Biochemist: The target is an HTH tetR-type domain-containing protein: MDEAFLTLLAKKDFEYITVKEICEVAGVNRSTFYLHYETMSDLLSESISRINEQFLAYMEKDSDAFSAKLRNCPRDELYLITPDYLTPYLSYIKNNKRLFRTATENAAVLGMDKSYDRMFRHVFTPILDRYGVLQQDRPYIMAFYIRGLMAIISEWLKNDCTDSITYVTGVIQQCVKMPQSETMNAV

The starting minibinder is: MTIKEQLKVIRMFKKFAEKNLEQAAEQGLRNPGLPLPEVFAALSFNFMMIELSDEVEKQGKEME

Modelled complex:
Amino acid sequence: MDEAFLTLLAKKDFEYITVKEICEVAGVNRSTFYLHYETMSDLLSESISRINEQFLAYMEKDSDAFSAKLRNCPRDELYLITPDYLTPYLSYIKNNKRLFRTATENAAVLGMDKSYDRMFRHVFTPILDRYGVLQQDRPYIMAFYIRGLMAIISEWLKNDCTDSITYVTGVIQQCVKMPQSETMNAV
Amino acid sequence: MTIKEQLKVIRMFKKFAEKNLEQAAEQGLRNPGLPLPEVFAALSFNFMMIELSDEVEKQGKEME
């Protein structure tokens, strides 16, 4: 049912997805749905949990096998930002687009300095060190990535999320793959 | 969805984004074969979702 739900969620708004459609795509009857879930919100929560568990297991569980896959896979096929990863988040944004529109405006004004500081200290600095990013480049590179993704989401919200989640996912992936500077490609 | 259900989902998204942020960071440290743009995009996207979820949760509580 999670796969059927995520497939439909990529195509249409959460509020228009019915239990009947889920069951038809999944090849099960309604009683099977209600054995596991009371509401569509329960299914959404389960699908997000399952995707996160699969992602975490992929990154943790077989680190030697995962590392071997990375070494043997062409670099243009190595993704962390996948459609399966993005779809639940983008659907969540779309289903709450009024609140997220306001939130993106506030984050641009109020939250960015605090958030940059927190990420720089705890999460980004070890990665920047590992990849040899020059100290003087770091504020610009981090601002670009944080603002660039925020700008894509804000533009989508500005247009009332009319473009599909699949389309926006593709835009995000294209932007991630494009070289931004010699420093980012030197590693 | 009720306000109570909405707040539950918001908190779940934030928690998952926090966990995914940690895991993306760990993979960036342990696997130098990962392209830097992919690692940065994963870190930045999860960071963005954490901050936006905080703002949405704040707005949702004001509507209670």

Structural biologist: Every structure and binding effect here is computed, not measured.

Biochemist: What happens in the first round, with binder substitution S44→Y?

Structural biologist: Predicted binding is far weaker. S44, on the binder's second helix, nestles against target Y145 and I146. The variant has no reliable placement, perhaps because a ring cannot fit there.

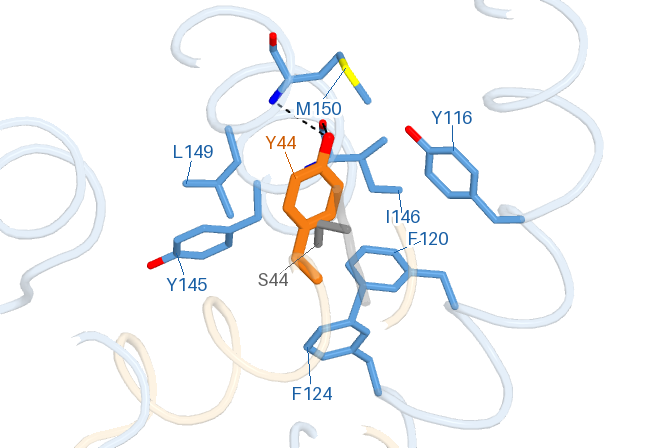
S44→Y near target Y145 and I146, with the old side chain gray, the new orange and target residues blue. Dashes in these pictures mark polar contacts in a single prediction; the text counts only contacts that most of the models share.

Biochemist: What about P35→F with E38→Y?

Structural biologist: A large predicted loss. The binder's loop residue P35 touches target L78, while E38, on the second helix, meets target Y79 and V176 and hydrogen-bonds to the L80 and I81 backbone. The variant cannot be positioned confidently, and neither substitution can be singled out.

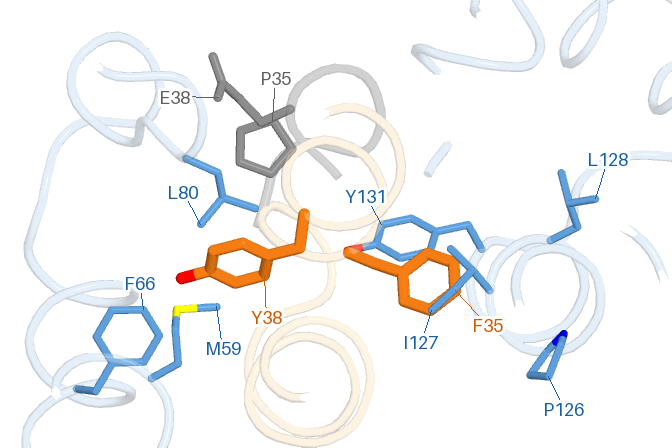
P35→F and E38→Y, overlaid on the earlier pose, near target L80 and Y131.

Biochemist: And M49→I?

Structural biologist: It is predicted to impair binding severely. Second-helix M49 lies against target Y89 and I93, and isoleucine leaves the binding mode uncertain. Both are hydrophobic, so methionine's reach and flexibility may matter.

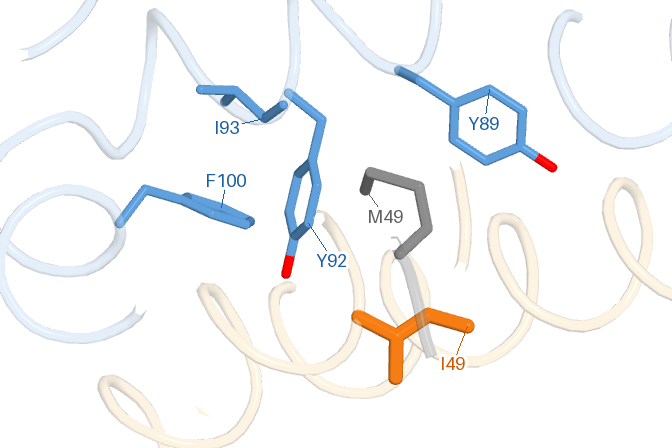
M49→I, overlaid on the earlier pose, near target Y89 and I93.

Biochemist: How does K19→W fare?

Structural biologist: Predicted affinity barely moves. First-helix K19 touches target L56, whereas tryptophan finds no lasting partner, suggesting a dispensable contact.

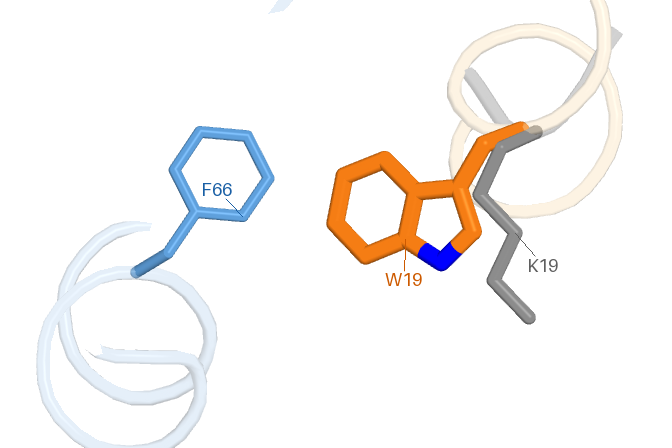
K19→W near target F66, with the old binder overlaid on the new pose.

Biochemist: What about A17→K with L43→M?

Structural biologist: Predicted affinity is much lower. First-helix A17 grazes target Y89, and second-helix L43 rests on target V123, F124 and I127. Lysine might bury a charge, or methionine fit poorly, but no trustworthy arrangement emerges to distinguish these.

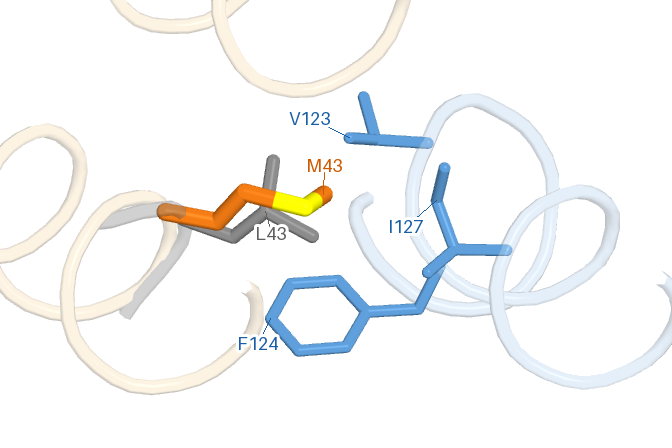
L43→M, overlaid on the earlier pose, near target V123, F124 and I127.

Biochemist: And N31→D in the loop?

Structural biologist: Predicted binding is about the same. Aspartate keeps target L70 but loses F66 and a hydrogen bond to S67, while contacts appear elsewhere. The starting design remains the current lead.

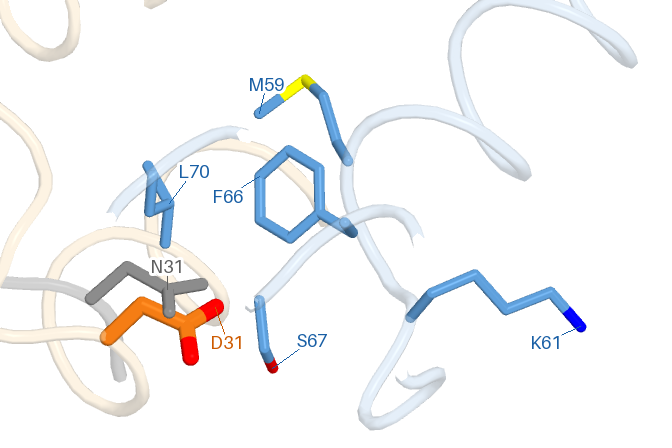
N31→D near target F66, S67 and L70.

Biochemist: What does V9→E do?

Structural biologist: It is predicted to boost binding greatly and gives us a new lead. Both side chains touch target Y92 from the first helix, so that contact doesn't explain it. The helix may settle differently: binder I10 and F13 gain target F100, and target P88 trades binder F13 for F16.

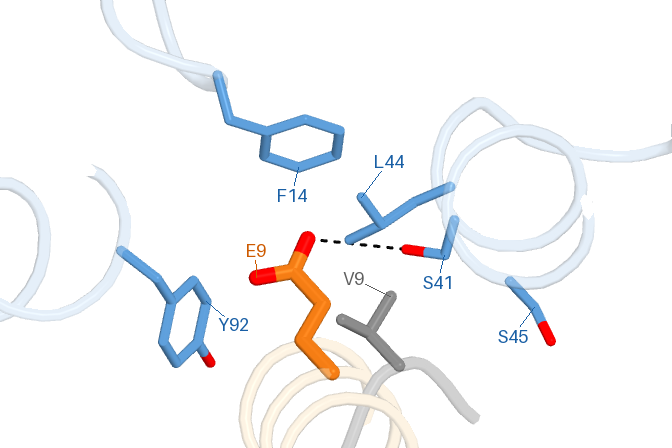
V9→E near target S41, S45 and Y92.

Biochemist: On that background, F40→L?

Structural biologist: A predicted gain, carried forward. Second-helix F40 contacts target F124, L128, I141, M142 and Y145; leucine retains L128 and Y145. A smaller hydrophobic group may seat the helix better, as binder M48 now reaches target I146.

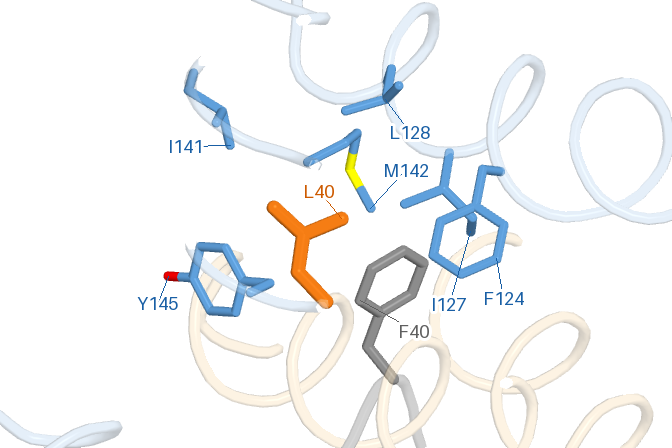
F40→L near target F124, L128 and Y145.

Biochemist: And M48→I together with G60→L?

Structural biologist: Predicted binding is stronger, and both join the current lead. On the second helix, I48 keeps target I146 and M150 and adds L149. L60 reaches target L99, where glycine had no stable contact. Either or both could contribute through added hydrophobic packing.

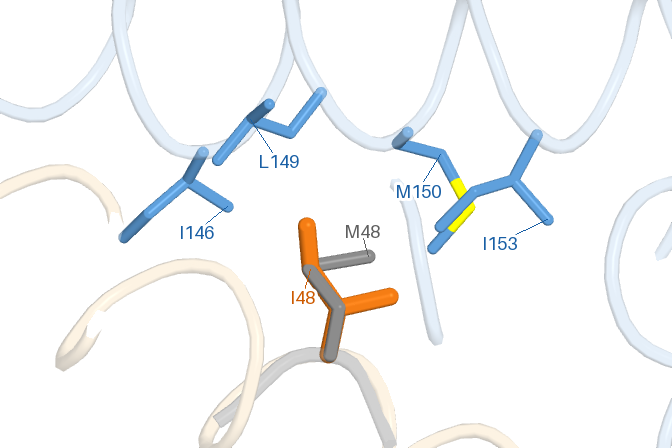
M48→I near target I146, L149 and M150, with the old binder overlaid on the new pose.

Biochemist: What about E26→S?

Structural biologist: Essentially no predicted change, so E26 stays. Neither side chain steadily engages the target from this first-helix position.

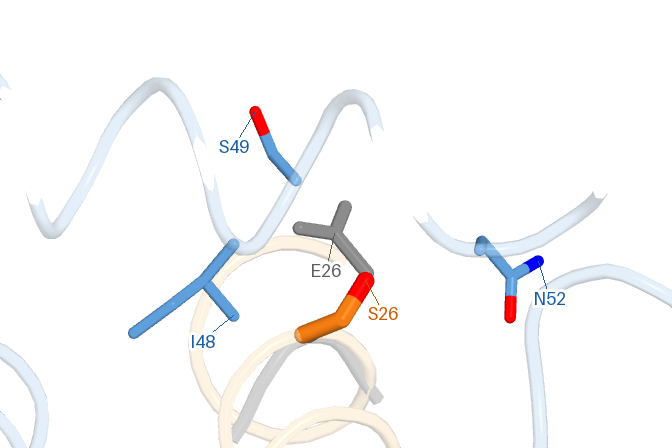
E26→S with target I48, S49 and N52, and the old binder overlaid on the new pose.

Biochemist: How does the round with E9→V and M49→D go?

Structural biologist: The pair is predicted to diminish binding sharply. Binder E9 touches target Y92, and binder M49 touches target Y89 and I93; the variant has no dependable placement. Reverting position 9 undoes an earlier gain, and burying aspartate is probably costly, but their shares are unresolved.

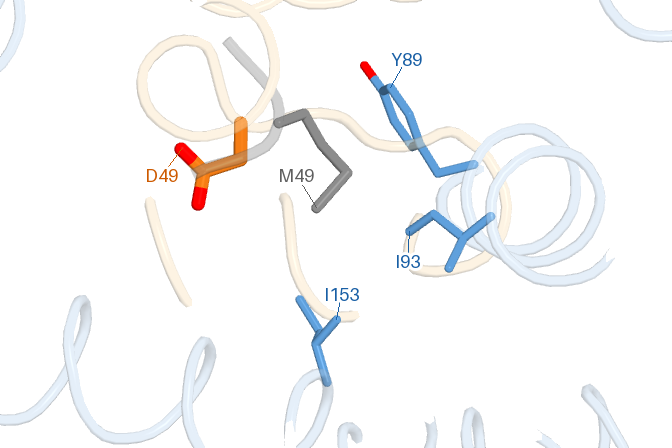
M49→D, overlaid on the earlier pose, near target Y89, I93 and I153.

Biochemist: And P37→S?

Structural biologist: Predicted affinity holds level, and proline stays. Near the start of the second helix, it only brushes target Y145, V176 and Q180. Serine likewise skims the first two, so little packing seems at stake.

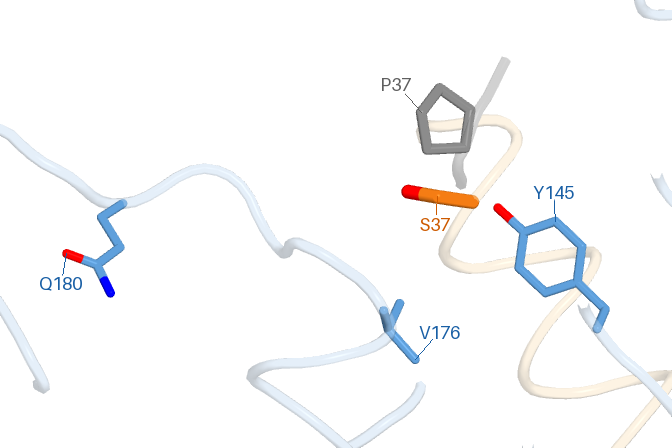
P37→S near target Y145, V176 and Q180.

Biochemist: What about E22→K with E38→T?

Structural biologist: Neither a predicted gain nor a loss, so the pair is left out. First-helix position 22 has no steady partner either way. Threonine touches target L80, replacing glutamate's Y79 contact and hydrogen bonds to the target backbone, which therefore look dispensable.

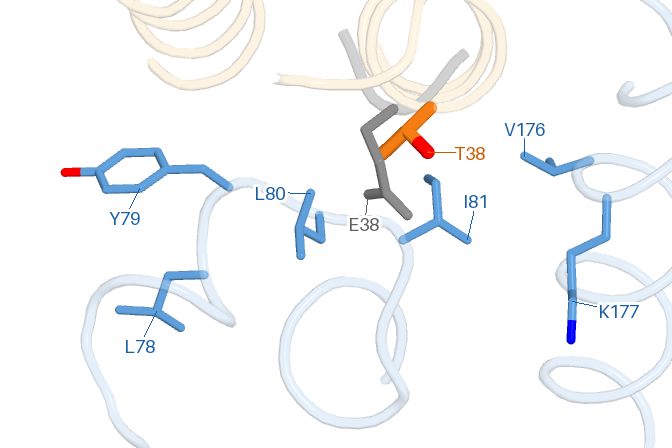
E38→T near target Y79, L80 and I81.

Biochemist: And E9→Q?

Structural biologist: Predicted binding is comparable, and E9 stays. Glutamine still touches target Y92, suggesting that glutamate's advantage over valine lies in length, polarity or helix preference rather than charge.

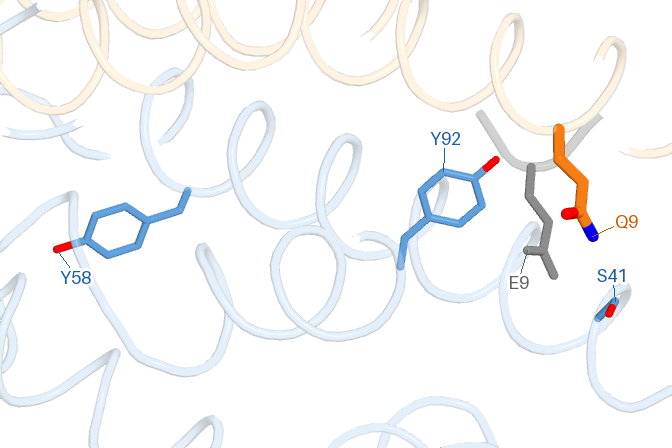
E9→Q near target S41, Y58 and Y92.

Biochemist: What do L29→Y and L34→V do together?

Structural biologist: They leave predicted affinity about level and are not kept. At the first helix's end, tyrosine retains target R130 but loses P126 and I127. In the loop, valine retains target L80 but loses L78. The binder's backbone hydrogen bonds to target R130 and Y131 persist, possibly explaining the tolerance.

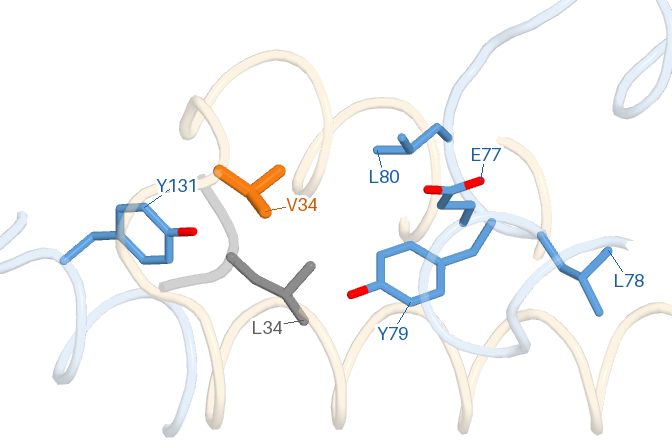
L34→V near target L78, L80 and Y131.

Biochemist: How about N46→Y with E51→D?

Structural biologist: Little predicted difference, so the current lead stands. On the second helix, tyrosine exchanges asparagine's hydrogen bonds to target Y85 and Y89 for packing against Y89. Aspartate keeps target Y116 and adds A107. New hydrogen bonds from the binder's F16 and A17 backbone to target Y89 may compensate.

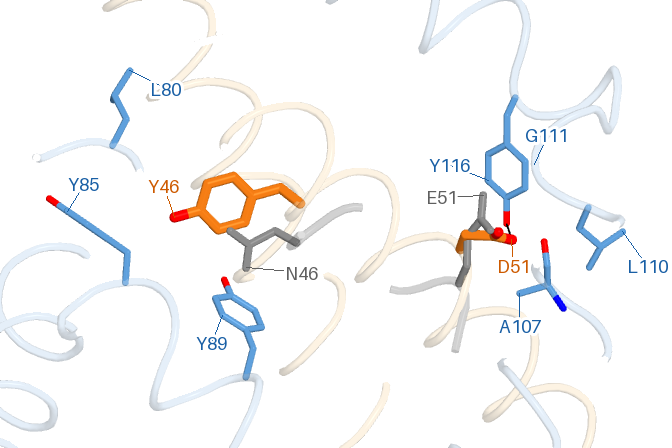
N46→Y and E51→D near target Y85, Y89, A107 and Y116.

Biochemist: And E38→I?

Structural biologist: Predicted binding is practically unchanged, and E38 stays. Like threonine, isoleucine leans on target L80 in place of the Y79 contact and hydrogen bonds, so charge seems unnecessary here.

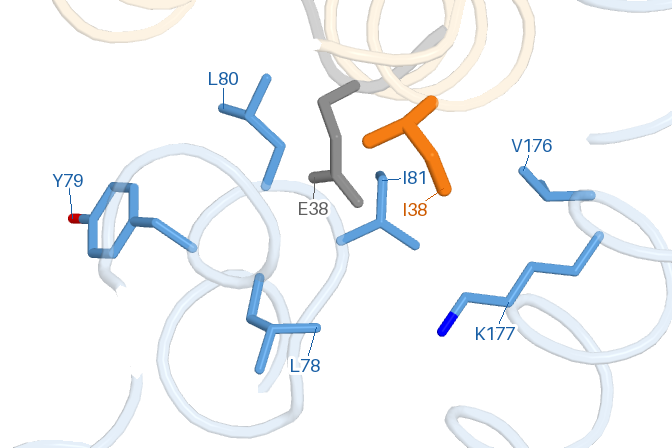
E38→I near target Y79, L80 and I81.

Biochemist: Which design is best overall?

Structural biologist: The one carrying V9→E, F40→L, M48→I and G60→L, with far higher predicted affinity than the start: MTIKEQLKEIRMFKKFAEKNLEQAAEQGLRNPGLPLPEVLAALSFNFIMIELSDEVEKQLKEME

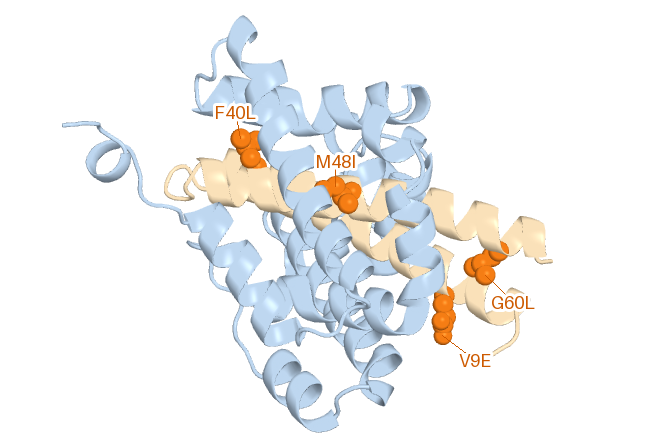
The final complex, with the target pale blue, the binder pale orange and side chains differing from the start as orange spheres.

Biochemist: What does this target want from a binder?

Structural biologist: The predictions favor a largely hydrophobic second-helix face. Binder L40 and L43 cover the target's V123 to L128 stretch, binder I48 meets target I146, L149 and M150, and binder L52, V56 and L60 pack around target L99 and F100. Leucine is preferred to phenylalanine at 40, while I48 and L60 are supported only as a pair. Binder F45 and M49 join the first-helix aromatics F13 and F16 around target Y89.

At binder position 9, beside target Y92, they favor a longer polar side chain, glutamate or glutamine, over valine. Binder positions 19, 26, 31 and 37 tolerate the replacements tried, and 38 accepts isoleucine or, alongside K22, threonine.

They also favor keeping a small serine at 44 and a flexible methionine at 49. They argue against tyrosine at 44, isoleucine and probably aspartate at 49, and the pairs F35 with Y38 and K17 with M43.